# Redesigning a minibinder against a colicin D immunity domain

The target is the colicin D immunity protein domain-containing protein from Opitutus sp. ER46.

Target sequence: MSRPLGILEEGKMKKIHKDCIKKYIELIGQYDSGDIDASAFEVLYIRKFKRESIDLPKDVFEELDRLFGDVDAYSPDDRDRVIGSIDEGALRMSAKRTLSALRLVCGIT

Starting binder: EEYSRRAYLAYDKETGKLYVEPFGKGPSYVIDLNGNVTVVENIPEDIIDITEELWKKLSEEQKEKAKEVIKELKKKGYELRGTKHFTLELLE

All structures and effects on binding here are computed predictions, not measurements.

## Arg6 to Met

Problem: Is the candidate with binder Arg6 changed to Met predicted to bind worse than the starting design?

Solution: Yes, it is worse, and is dropped. This loop arginine lies against target Phe61 and forms a salt bridge with target Asp65. Methionine cannot pair charges, which may explain why no reliable binding arrangement emerges.

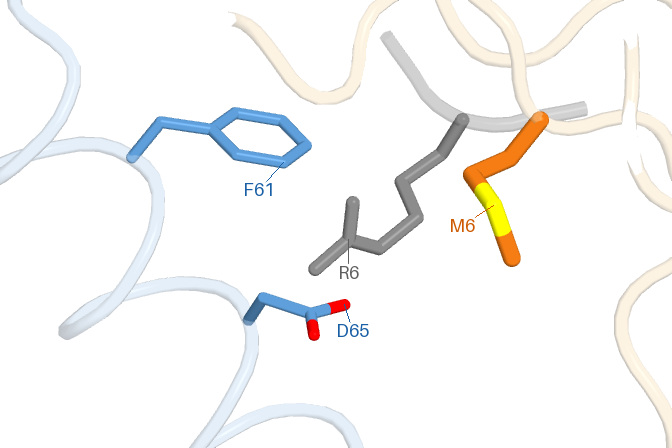
Arg6 to Met near target Phe61 and Asp65, with the old side chain gray, the new one orange and target residues blue. The close-ups each come from a single predicted structure, whose polar contacts are dashed; only those that persist from model to model count as bonds in the text.

## Phe23 to Arg

Problem: How does Phe23 to Arg alter predicted binding?

Solution: It erodes binding, so Phe23 stays. Its ring reaches from a loop to target Phe49, Glu52 and Phe61, while the candidate has no dependable placement. A charged group probably suits these aromatic neighbours poorly.

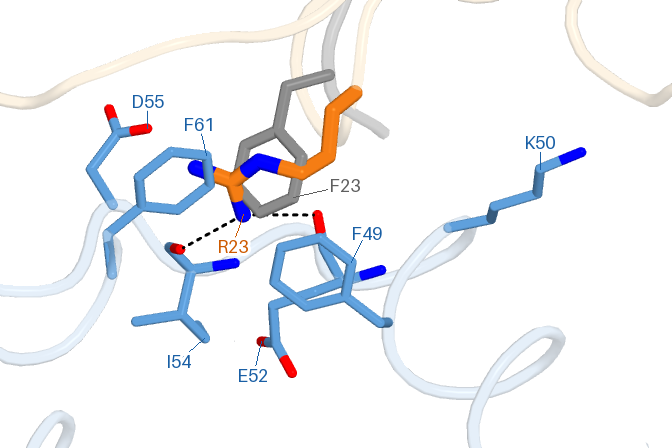
Phe23 to Arg among target Phe49, Glu52 and Phe61.

## Glu21 to Val and Lys57 to Glu

Problem: Would this candidate be expected to bind less well than the best design so far?

Solution: No, about as well, and neither change is kept. Position 21, on the second strand, and position 57, on the first helix, make no lasting target contact before or after. Binder Lys25 loses its salt bridge to target Asp55 without evident cost.

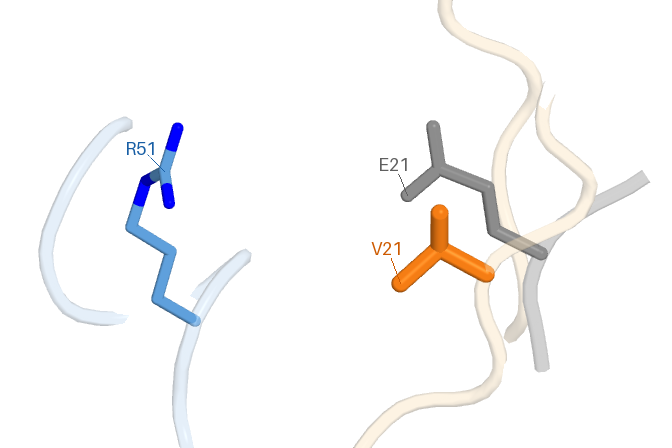
Glu21 to Val, shown with target Arg51.

## Tyr8 to Phe and Ala10 to Ser

Problem: Is this candidate predicted to be a stronger, weaker or unchanged binder?

Solution: Stronger, and both first-strand changes carry forward. Phe8 keeps tyrosine's contacts with target Lys50 and Phe68 and adds target Phe49. Ser10 hydrogen-bonds to target Lys50, where alanine has no steady contact. Either change could supply the gain.

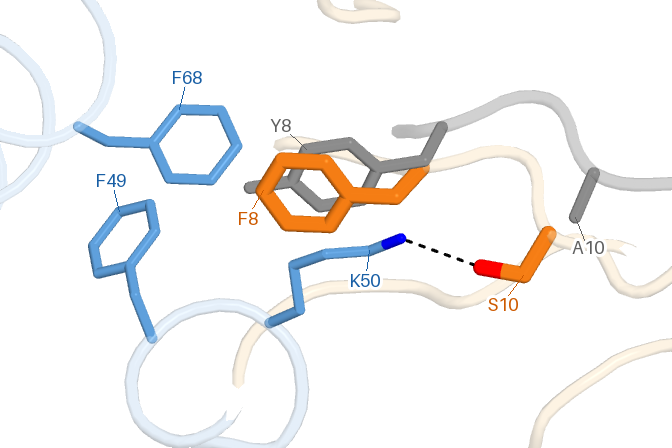
Tyr8 to Phe and Ala10 to Ser beside target Phe49, Lys50 and Phe68.

## Phe8 to Tyr and Lys57 to Gln

Problem: Is this pair favourable or unfavourable for predicted binding?

Solution: Unfavourable, so it is discarded. Phe8 rests against target Phe49, Lys50 and Phe68, whereas binder Lys57 has no steady partner. The candidate's position becomes uncertain, and neither change can be blamed alone.

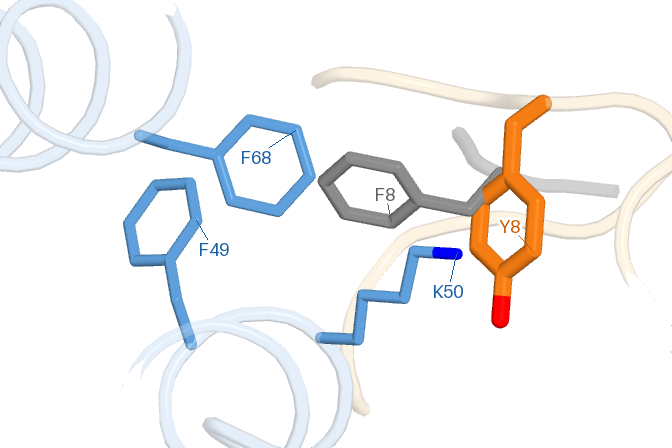
Phe8 to Tyr beside target Phe49, Lys50 and Phe68.

## Asp49 to Asn and His85 to Gly

Problem: Do these loop changes favour or disfavour modelled binding?

Solution: They favour it, and both are kept. Asn49 replaces aspartate's salt bridge to target Lys50 with a hydrogen bond and touches target Ile46. Position 85 has no steady contact either way. Elsewhere, binder Tyr3 bonds to target Leu56's backbone and binder Glu45 pairs with target Arg51, so the gain has several possible sources.

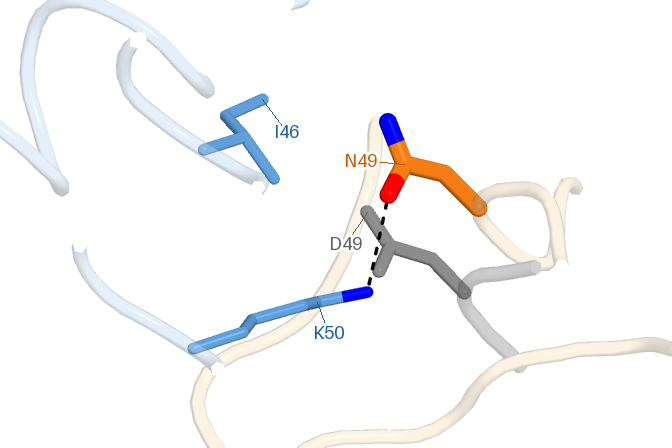
Asp49 to Asn near target Ile46 and Lys50.

## Lys84 to Glu

Problem: Is Lys84 to Glu predicted to bind worse than the best design so far?

Solution: Yes, far worse, so Lys84 stays. This loop lysine pairs with target Glu42 and hydrogen-bonds with target Asp72 and Tyr74. Glutamate loses those bonds and brings negative charge beside Asp72, which likely repels it.

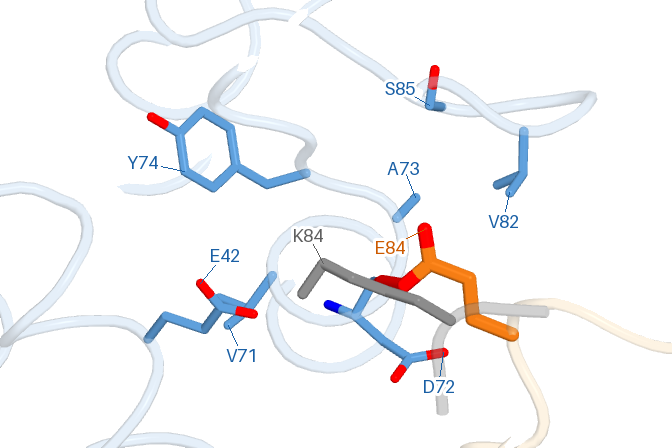
Lys84 to Glu near target Glu42, Asp72 and Tyr74.

## Phe23 to Trp and Arg81 to Asn

Problem: What do these loop changes do to predicted binding?

Solution: They erode it severely and are dropped. No convincing complex forms. Tryptophan may crowd the space by target Phe49 and Phe61, and asparagine cannot reproduce Arg81's salt bridge to target Asp65, but this candidate cannot separate the effects.

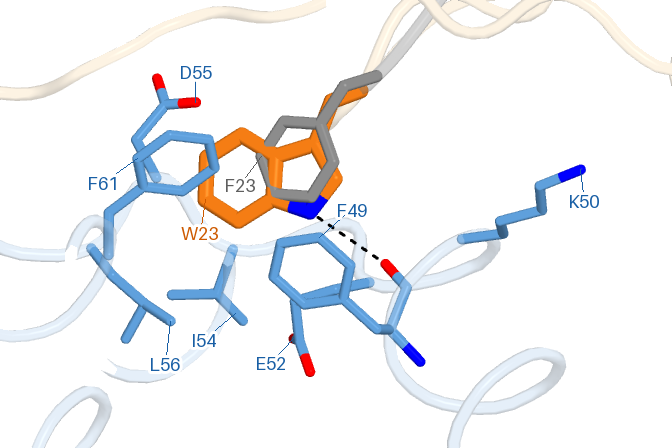
Phe23 to Trp among target Phe49, Glu52 and Phe61.

## Glu45 to Asp and Lys84 to His

Problem: Would these loop changes be expected to weaken binding?

Solution: Yes, the candidate binds less well in the prediction and is set aside. Asp45 keeps the salt bridge to target Arg51 and gains contact with target Arg47. His84 holds target Asp72 but loses lysine's links to target Glu42 and Tyr74, plausibly the costlier change.

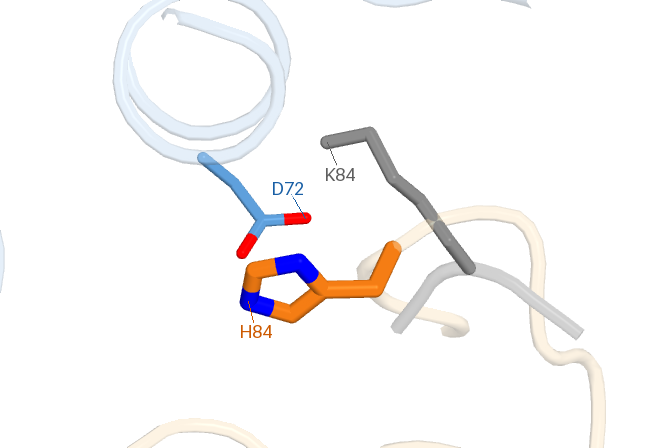
Lys84 to His near target Asp72, with the old binder laid onto the new pose.

## Arg81 to Lys

Problem: Does Arg81 to Lys give a stronger, weaker or unchanged predicted binder?

Solution: A much weaker one, so Arg81 stays. Arginine touches target Phe68 and engages both the charge and backbone of target Asp65. Lysine leaves the docking uncertain, suggesting that charge cannot substitute for arginine's broad, hydrogen-bonding tip.

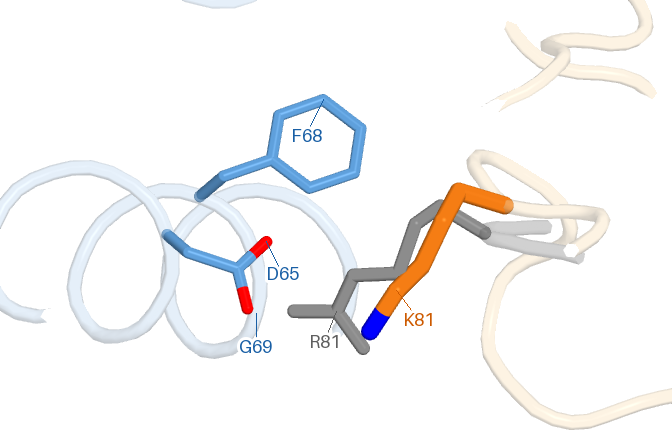
Arg81 to Lys near target Asp65 and Phe68.

## Ser10 to Ala and Ile70 to Val

Problem: Is this pair favourable or unfavourable for computed binding?

Solution: Strongly unfavourable, and neither is kept. The candidate has no trustworthy placement. Alanine removes the hydroxyl that bonds to target Lys50, a likely cost. Binder Ile70, on the second helix, lacks steady target contact, though shortening it might disturb the fold.

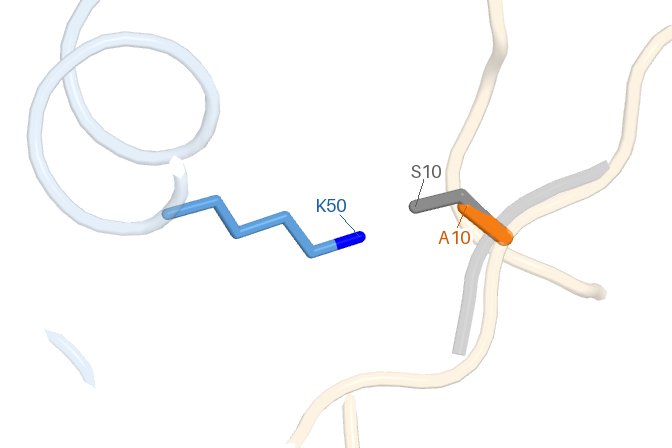
Ser10 to Ala near target Lys50, with the candidate laid onto the earlier design's pose.

## Ser4 to Ile

Problem: Does Ser4 to Ile favour or disfavour predicted binding?

Solution: It favours binding and carries forward. In this loop, serine touches only target Phe61, while isoleucine also reaches target Lys58 and Glu62, probably burying more of that helix. The binder shifts, and its Arg5 gains a salt bridge to target Asp55.

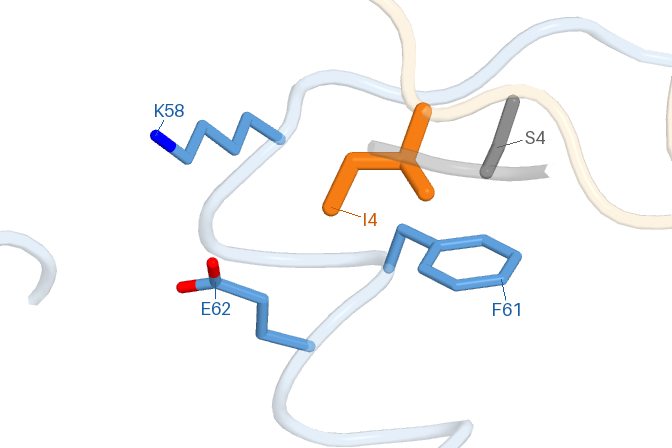
Ser4 to Ile beside target Lys58, Phe61 and Glu62.

## Thr83 to Pro

Problem: Is Thr83 to Pro modelled as binding worse than the best design so far?

Solution: Yes, far worse, so Thr83 stays. Threonine nestles against target Phe68 and Asp72, whereas proline only grazes Asp72. Its rigid ring may distort the loop, and new contacts elsewhere do not compensate.

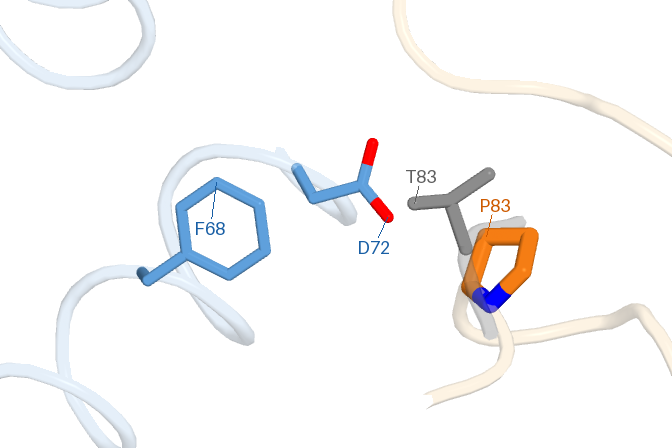
Thr83 to Pro near target Phe68 and Asp72.

## Phe8 to Tyr

Problem: How does Phe8 to Tyr alone affect predicted binding?

Solution: It leaves binding about as is, and Phe8 stays. Tyrosine keeps target Phe49 and Phe68, trading contact with target Lys50 for a hydrogen bond to target Asp65. Either ring seems to serve, hinting that the accompanying changes matter in the earlier pairs.

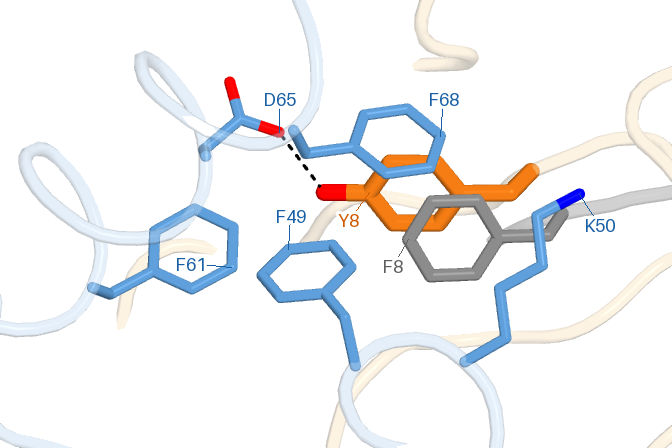
Phe8 to Tyr among target Phe49, Lys50, Asp65 and Phe68.

## Lys84 to Asp

Problem: Would the Lys84 to Asp candidate be expected to bind less well?

Solution: Yes, less well, and it is dropped. Aspartate retains the backbone hydrogen bond to target Asp72 but loses contact with target Ala73, while binder Thr83 slips off Asp72. Negative charge probably suits this acidic patch poorly.

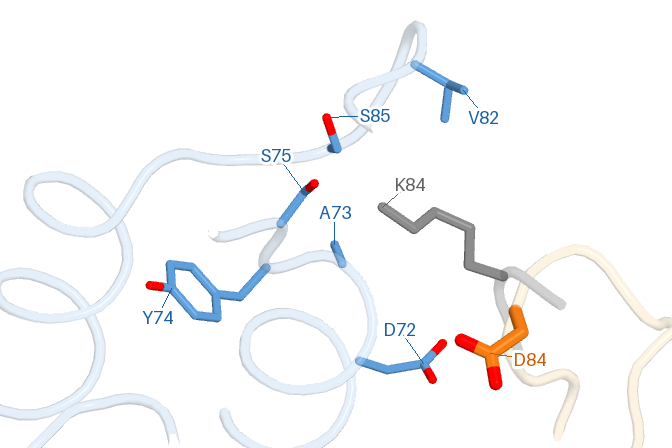
Lys84 to Asp near target Asp72 and Ala73.

## Arg81 to Asn

Problem: Is Arg81 to Asn alone predicted to make binding stronger, weaker or unchanged?

Solution: Much weaker, so arginine remains. No reliable complex emerges even with binder Phe23 intact. Short, neutral asparagine presumably cannot replace arginine's hold on target Asp65 and Phe68.

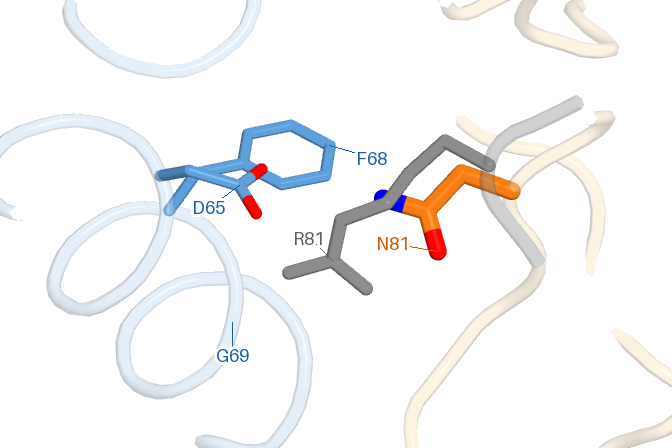
Arg81 to Asn near target Asp65 and Phe68.

## Lys25 to Arg

Problem: Is Lys25 to Arg favourable or unfavourable for modelled binding?

Solution: Strongly unfavourable, so Lys25 stays. Both loop residues make the same backbone hydrogen bonds to target Ser53 and Asp55. The contacts do not explain the drop.

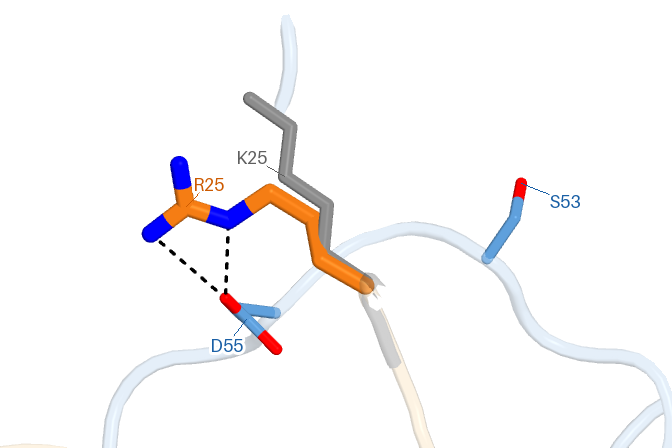
Lys25 to Arg near target Ser53 and Asp55.

## Tyr3 to Lys and Ile4 to Asn

Problem: Does this pair favour or disfavour predicted binding?

Solution: It strongly disfavours it and is discarded. Tyr3 covers the target loop at Asp55, Leu56 and Pro57, while lysine merely brushes target Phe61. Asn4 keeps Phe61 and bonds to target Leu56's backbone but loses target Lys58 and Glu62. Binder Arg5's salt bridge also disappears. Reduced packing at either position may be responsible.

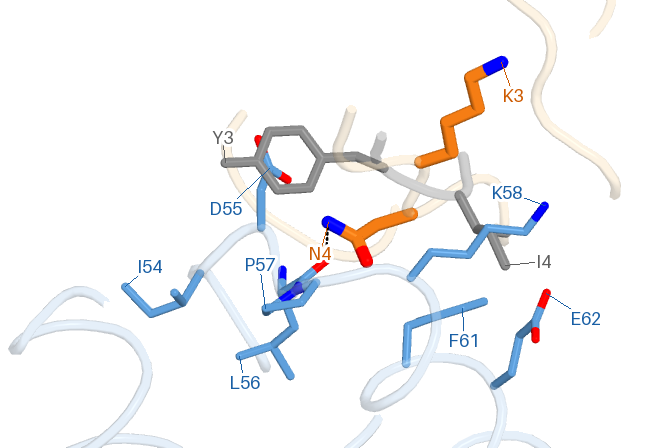
Tyr3 to Lys and Ile4 to Asn near target Asp55, Leu56, Pro57 and Phe61.

## Phe23 to Gln

Problem: Is Phe23 to Gln predicted to bind worse than the best design so far?

Solution: No, it is better, and is kept. Phenylalanine touches target Phe49, Glu52, Leu56 and Phe61. Glutamine retains Phe61, reaches target Lys50 and hydrogen-bonds to Phe49's backbone. Binder Gly24 gains a backbone bond with target Lys50 as binder Lys25 loses its own backbone bonds. A neutral amide seems to combine packing with bonding that a phenyl ring cannot offer.

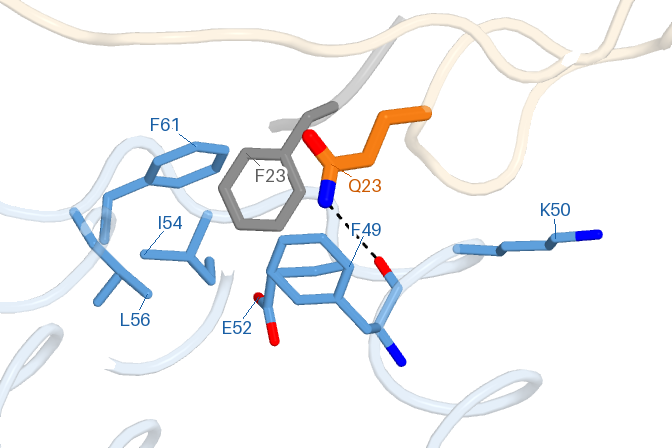
Phe23 to Gln among target Phe49, Lys50 and Phe61.

## What this target wants

The best design overall carries Ser4 to Ile, Tyr8 to Phe, Ala10 to Ser, Phe23 to Gln, Asp49 to Asn and His85 to Gly, and is predicted to bind far better than the start.

Final binder: EEYIRRAFLSYDKETGKLYVEPQGKGPSYVIDLNGNVTVVENIPEDIINITEELWKKLSEEQKEKAKEVIKELKKKGYELRGTKGFTLELLE

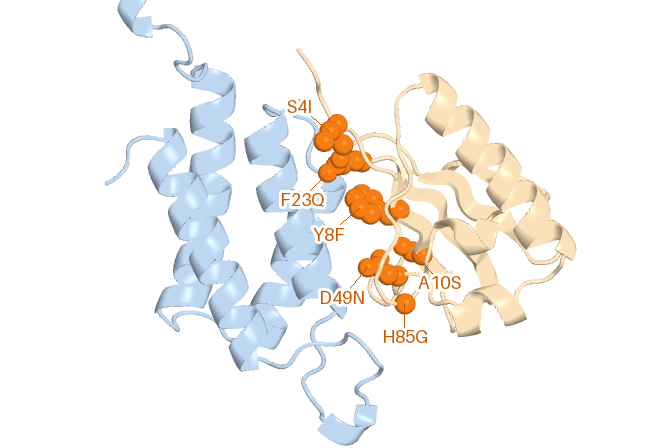
The final complex, with the target pale blue, the binder pale orange and side chains that differ from the start as orange spheres.

The predictions favour arginines at binder positions 6 and 81, both pairing with target Asp65, and Thr83 and Lys84 beside target Asp72 and Ala73. For packing, they favour hydrophobic Ile4 against target Phe61, an aromatic ring at position 8 against target Phe49 and Phe68, and probably Tyr3 along target Asp55 and Leu56. Around target Lys50 they favour neutral hydrogen-bonding side chains: Gln23 and, less certainly because they are changed only in pairs, Ser10 and Asn49.

In the binder, they disfavour methionine at 6, arginine at 23 or 25, lysine or asparagine at 81, proline at 83 and acidic residues at 84. Even swaps that preserve charge can sharply weaken predicted binding.